# Side-chain changes in a minibinder against a Loigolactobacillus acetyl-CoA carboxylase

The site on this acetyl-CoA carboxylase from Loigolactobacillus posed a problem of mixed chemistry. Its strands and neighbouring loops placed aromatic and aliphatic groups among asparagines, arginines and an aspartate, so a binder had to cover nonpolar surface while accommodating polar groups that would otherwise face water.

The target sequence, possibly a single domain of the enzyme, was: MEVIVLTETPQQAAKVIQQRLALYFKPRTQHRYRLDIVNNIYGASYNFFLNIQAPYQRERSLPLHRLRVYQLVYLETVVHLLRQTTQLTFNFVDFATQPALYSFSLTPDQQEANH

The starting minibinder, 94 residues long, was: HKFTKAGREEIAKEEIGKASKILESVFAADPPENTEYQELIVGRKMQIALMSLLKNTSDSESPEKFRENVKAALTGILAEYVAENAKGFKWTLN

All structures and effects on binding were computed, and none was measured. Each step altered the best design so far, the incumbent, and was compared with it.

## 1. Glu36→Asp

Glu36, in the binder's second helix, formed a salt bridge with target Arg20, lay against His65, and hydrogen-bonded to both His65 and the backbone of Arg66. Shortened to aspartate, it gave a variant that ranked far worse than the starting design.

The variant could not be placed reliably on the target. Since aspartate kept the charge but lost a methylene group, the carboxylate probably needed the full reach of glutamate to meet its partners.

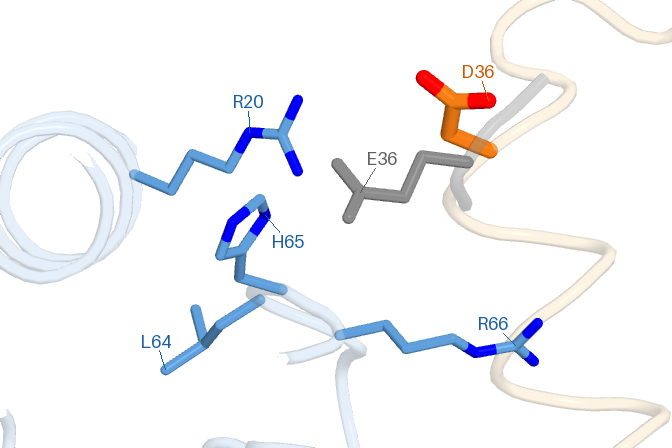
Glu36→Asp is shown with target Arg20, Leu64, His65 and Arg66, the old side chain in gray, the new one in orange and target residues in blue. Here and below, any dashes link polar atoms that lie close in one sampled model; some don't hold up in repeat predictions, and the text doesn't count them.

## 2. Met51→Asn

Further along helix 2, Met51 rested against Asp94 in a target loop. Its replacement by asparagine was expected to enhance affinity greatly, and the variant became the incumbent.

Asn51 formed hydrogen bonds with target Tyr42 and Asp94. The gain plausibly came from giving these polar groups an amide partner where methionine had offered a largely nonpolar surface.

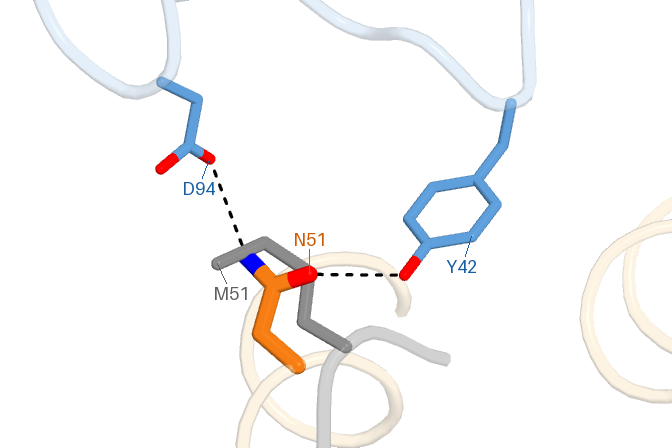
Met51→Asn is shown beside target Tyr42 and Asp94.

## 3. Leu40→Tyr

Leu40, in helix 2, nestled among the target strand residues Asn47, Phe49, Pro63, His65 and Arg66. With tyrosine in its place, the design scored far below the incumbent.

No dependable model of the complex emerged. A likely explanation was that a recess suited to the shape of leucine could not accept a longer, rigid ring.

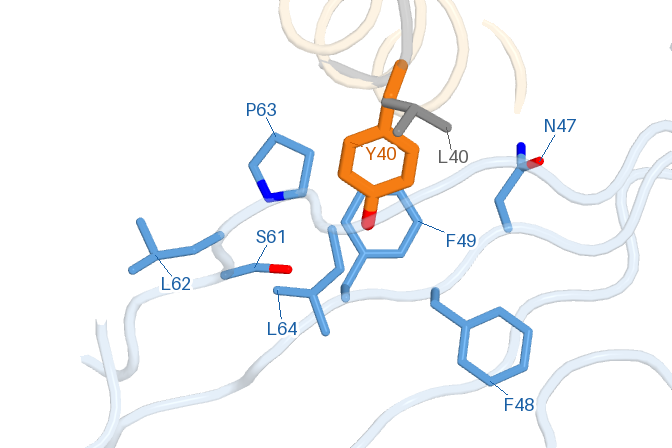
Leu40→Tyr is overlaid on the earlier design's pose, near target residues including Asn47, Phe49 and Pro63.

## 4. Leu50→Tyr

This step put tyrosine in place of Leu50, a helix 2 residue that leaned on target Tyr42. The variant ranked far worse and was set aside.

Tyr50 still touched Tyr42 and added a hydrogen bond to it, but binder Gln47 lost its contact with the same residue. The larger side chain may have disturbed the packing around Tyr42 at a cost that the new bond could not repay.

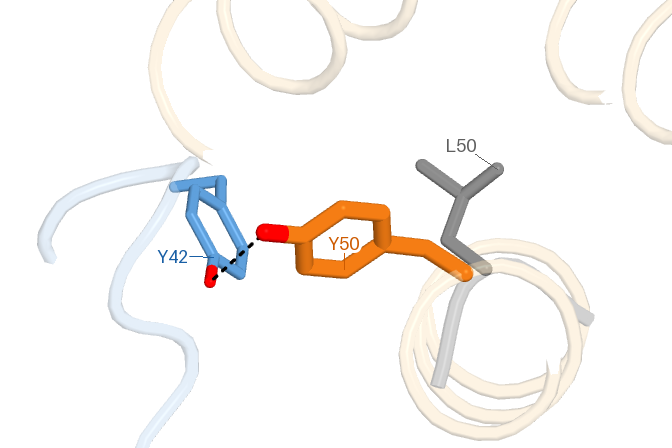
Leu50→Tyr appears next to target Tyr42.

## 5. Leu40→Trp and Asn51→Trp

Tryptophan replaced both Leu40, seated by target Phe49 and Pro63, and Asn51, the hydrogen-bonding partner of target Tyr42 and Asp94. Together the changes were expected to reduce affinity sharply.

The binder's position on the target became uncertain. An indole could have crowded the recess at position 40 or broken the polar pairing at position 51, but the two effects could not be separated.

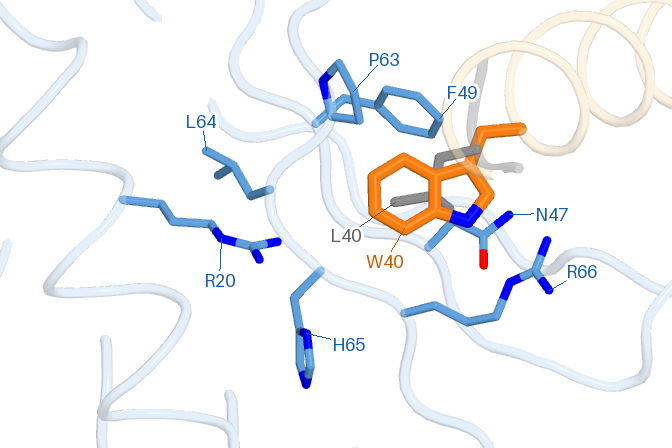
Leu40→Trp is drawn among target residues including Asn47, Phe49, Pro63 and His65.

## 6. Glu39→Arg

Glu39, in helix 2, made salt bridges with target Arg66 and Arg68. Reversing its charge with arginine left the design scoring far below the incumbent.

Arg39 sat close to the similarly charged Arg66, and binder Glu36 lost its contacts with His65 and its hydrogen bond to the Arg66 backbone. Repulsion had apparently replaced attraction and unsettled the neighbouring polar network as well.

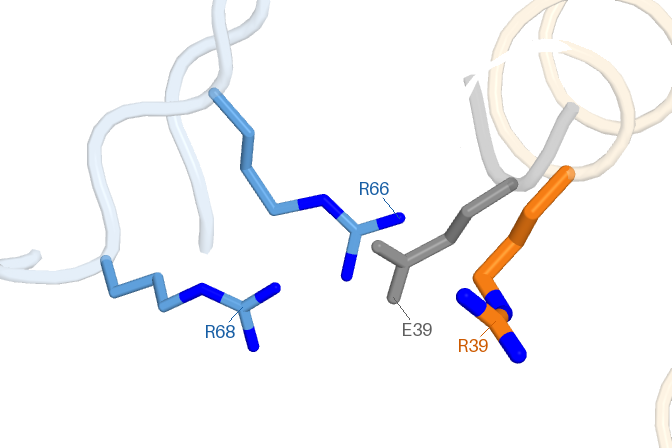
Glu39→Arg is shown with target Arg66 and Arg68.

## 7. Tyr37→Ala and Trp91→Phe

Alanine replaced Tyr37, which touched target Pro63 from helix 2, and phenylalanine replaced Trp91, a binder loop residue with no lasting target contact. The pair ranked better, and both changes were carried forward.

Ala37 still reached Pro63, while Phe91 remained uninvolved at the interface. The tyrosine ring was therefore unnecessary for touching Pro63, although the contacts did not explain the gain and neither change could be credited alone.

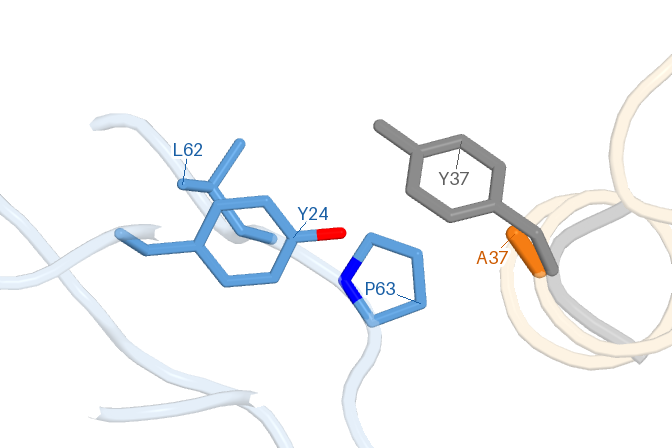
Tyr37→Ala is seen near target Tyr24, Leu62 and Pro63.

## 8. Glu36→Leu and Leu40→Asp

Leucine took the place of Glu36, the partner of target Arg20, His65 and Arg66, while aspartate took that of Leu40 beside target Phe49 and Pro63. The resulting design ranked far worse than the incumbent.

It yielded no trustworthy binding geometry. Either change could have been responsible, since one removed a carboxylate from a basic patch and the other put a carboxylate on partly nonpolar surface, where shedding water would be costly.

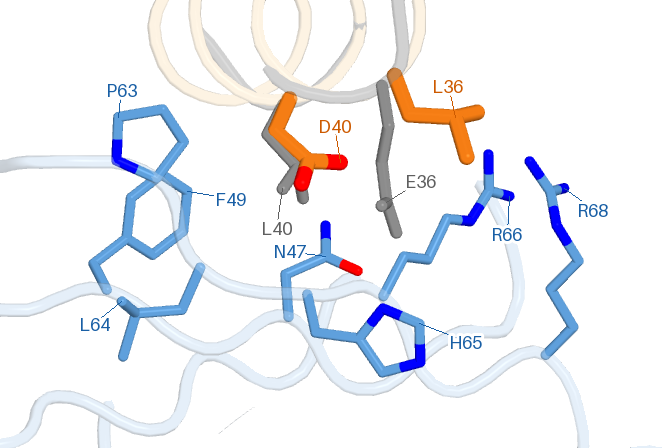
Leu40→Asp and Glu36→Leu are superimposed on the earlier design's pose, with target residues including Phe49, Pro63, His65 and Arg66.

## 9. Leu54→Gly

In the incumbent, Leu54 of helix 2 lay against target Tyr42. Exchanging it for glycine left the ranking about the same, and leucine was retained.

Gly54 made no persistent contact with the target. The lost interaction seemed to contribute little, perhaps because other binder side chains already surrounded Tyr42.

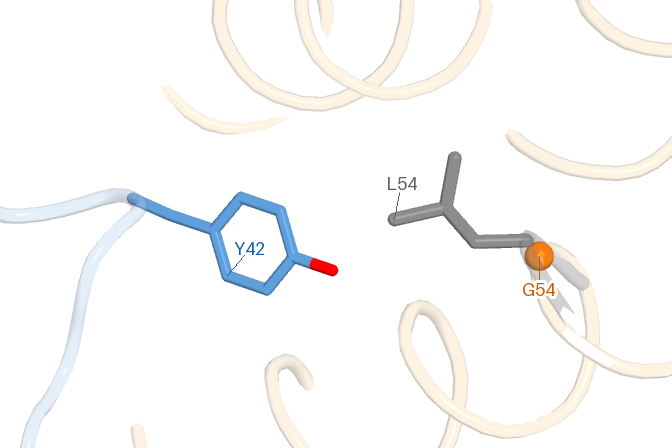
Leu54→Gly is pictured with target Tyr42.

## 10. Leu40→Ile

Leu40, lodged against the target strands around Phe49 and Pro63, was changed to its isomer isoleucine. This variant scored far below the incumbent.

Ile40 touched the same residues as leucine had (Asn47, Phe49, Pro63, His65 and Arg66), yet Ala12 in the binder's first helix lost contact with target Tyr42. Branching closer to the backbone may have altered how the binder sat. As with tyrosine at this position, the result suggested that the exact shape of the side chain mattered.

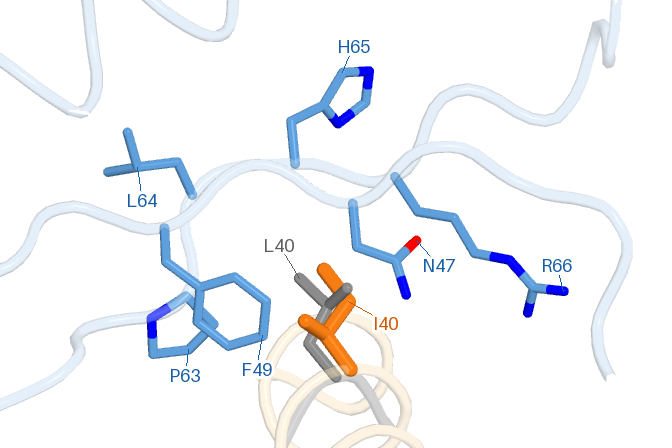
Leu40→Ile is shown amid target Asn47, Phe49, Pro63, Leu64, His65 and Arg66.

## 11. Ser60→Glu

Ser60, a binder loop residue that did not consistently touch the target, became glutamate. Predicted affinity was essentially unchanged, so the incumbent stood.

Glu60 likewise found no partner on the target, and its charge presumably stayed in solvent.

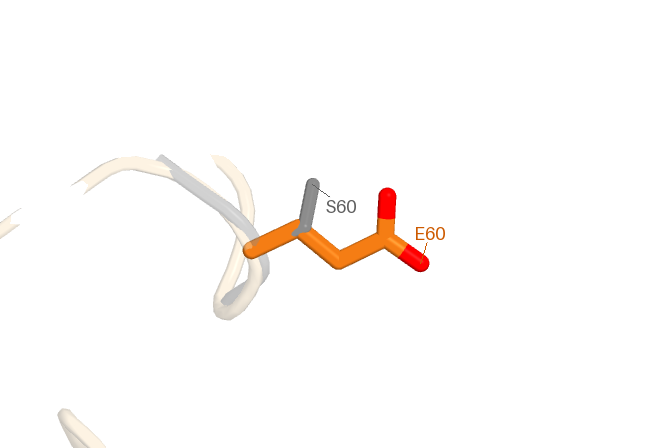
Ser60→Glu is shown with no target residue near enough to draw.

## 12. Glu9→Ile

In helix 1, isoleucine replaced Glu9, which had no stable contact with the target. The design scored above the incumbent and succeeded it.

Ile9 settled against target Ile41, the loop residue next to Tyr42. Pairing these aliphatic side chains probably buried nonpolar surface that a charged glutamate was poorly suited to cover.

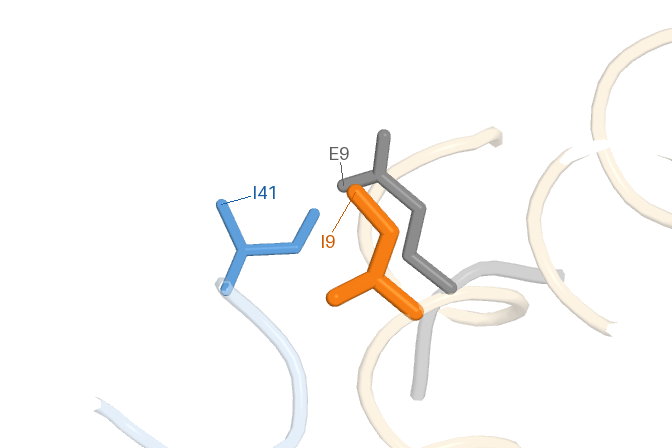
Glu9→Ile appears beside target Ile41.

## 13. Asn51→His

By this stage binder Asn51 hydrogen-bonded to target Tyr42 and Asp94, and also engaged Tyr42 through close packing and a backbone hydrogen bond. A change to histidine was expected to reduce affinity and was not kept.

His51 touched and hydrogen-bonded to both target residues, but the backbone bond to Tyr42 was gone. The imidazole seemed to supply suitable polar chemistry in a bulkier form that fitted less well than the compact amide.

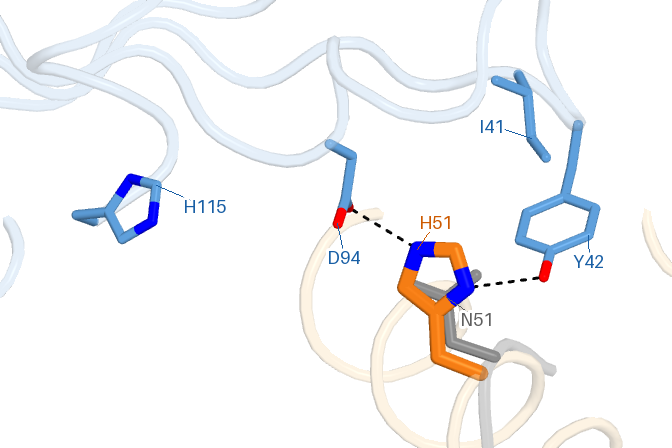
Asn51→His is drawn with target Ile41, Tyr42, Asp94 and His115.

## 14. Glu36→Asp and Leu40→Val

Two helix 2 side chains were shortened together: Glu36, which reached target Arg20, His65 and Arg66, became aspartate, and Leu40, in the recess by Phe49, became valine. The combination ranked far worse.

No reliable arrangement of the complex was obtained. Aspartate alone had been very damaging in step 1 and may have sufficed here. Valine, branched like isoleucine but smaller, could have added a poor fit, though its share was not isolated.

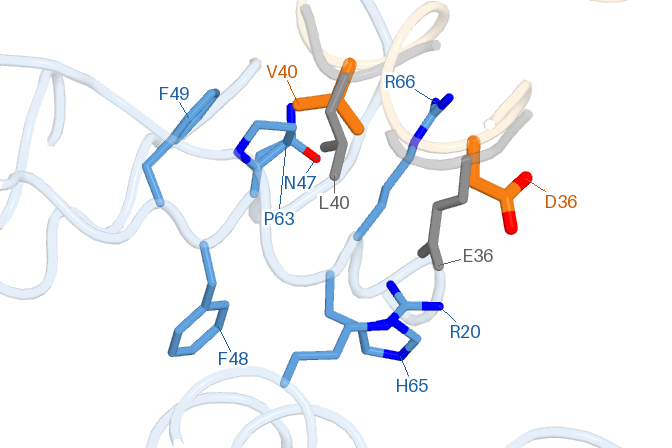
Leu40→Val and Glu36→Asp are shown with target residues including Arg20, Phe49, Pro63, His65 and Arg66.

## 15. Ala79→Asp

Ala79, in the binder's third helix, had no regular partner on the target. With aspartate there, the design scored about level with the incumbent, which was retained.

Asp79 also stayed out of the interface, which probably explained why the added charge mattered so little.

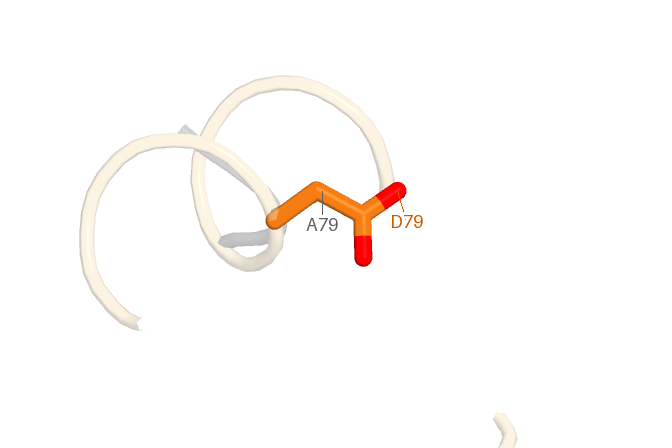
Ala79→Asp is pictured without target residues, none being close enough to include.

## 16. Glu33→Gly

Glycine replaced Glu33, which lay in the binder loop before helix 2 and made no sustained target contact. The variant ranked neither clearly better nor worse and was not adopted.

Gly33 did not engage the target either. Unlike the nearby Glu36 and Glu39, this glutamate had no salt bridge to the target to lose, the likely reason that it was dispensable.

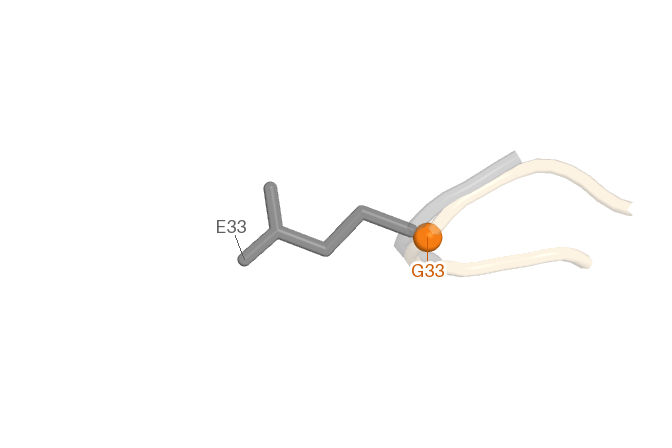
Glu33→Gly is shown alone, with no target residue within drawing range.

## The resulting design and the preferences of the site

The best design overall was the incumbent from step 12, which carried Glu9→Ile, Tyr37→Ala, Met51→Asn and Trp91→Phe. It ranked far better than the start, and its interface was predicted with confidence.

Its sequence was: HKFTKAGRIEIAKEEIGKASKILESVFAADPPENTEAQELIVGRKMQIALNSLLKNTSDSESPEKFRENVKAALTGILAEYVAENAKGFKFTLN

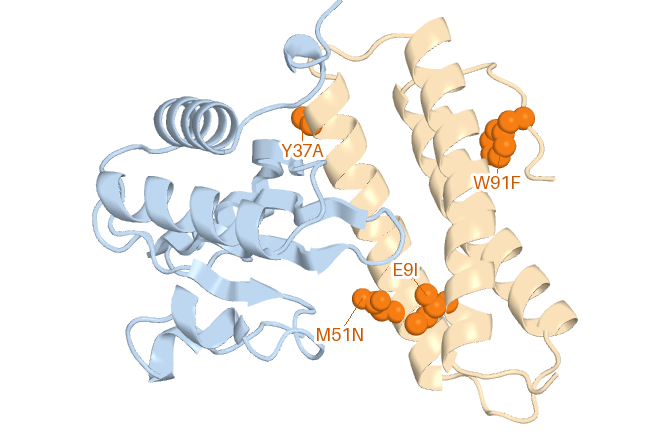
The whole final complex is shown with the target in pale blue, the binder in pale orange and the side chains that differ from the start as orange spheres.

The predictions favored an interface carried mainly by helix 2. Near its beginning, they favored glutamate at binder position 36, long enough to reach target Arg20, His65 and the Arg66 backbone, and glutamate at position 39, opposite Arg66 and Arg68. Leucine was preferred at position 40, against the strand surface around Phe49 and Pro63, where every variant that replaced it ranked far worse. Alanine sufficed at position 37, although it was tested only alongside Trp91→Phe.

Around target Tyr42, the predictions favored a compact hydrogen-bonding asparagine at binder position 51, linking Tyr42 and Asp94, with leucine at position 50 and a nonpolar isoleucine at position 9 to meet target Ile41. The changes tried at binder positions 33, 54, 60 and 79 made little difference. For predicted affinity, the features to avoid were a shortened acid at 36, a positive charge at 39, a bulkier or differently branched side chain at 40, tyrosine at 50, and methionine or histidine in place of the amide at 51.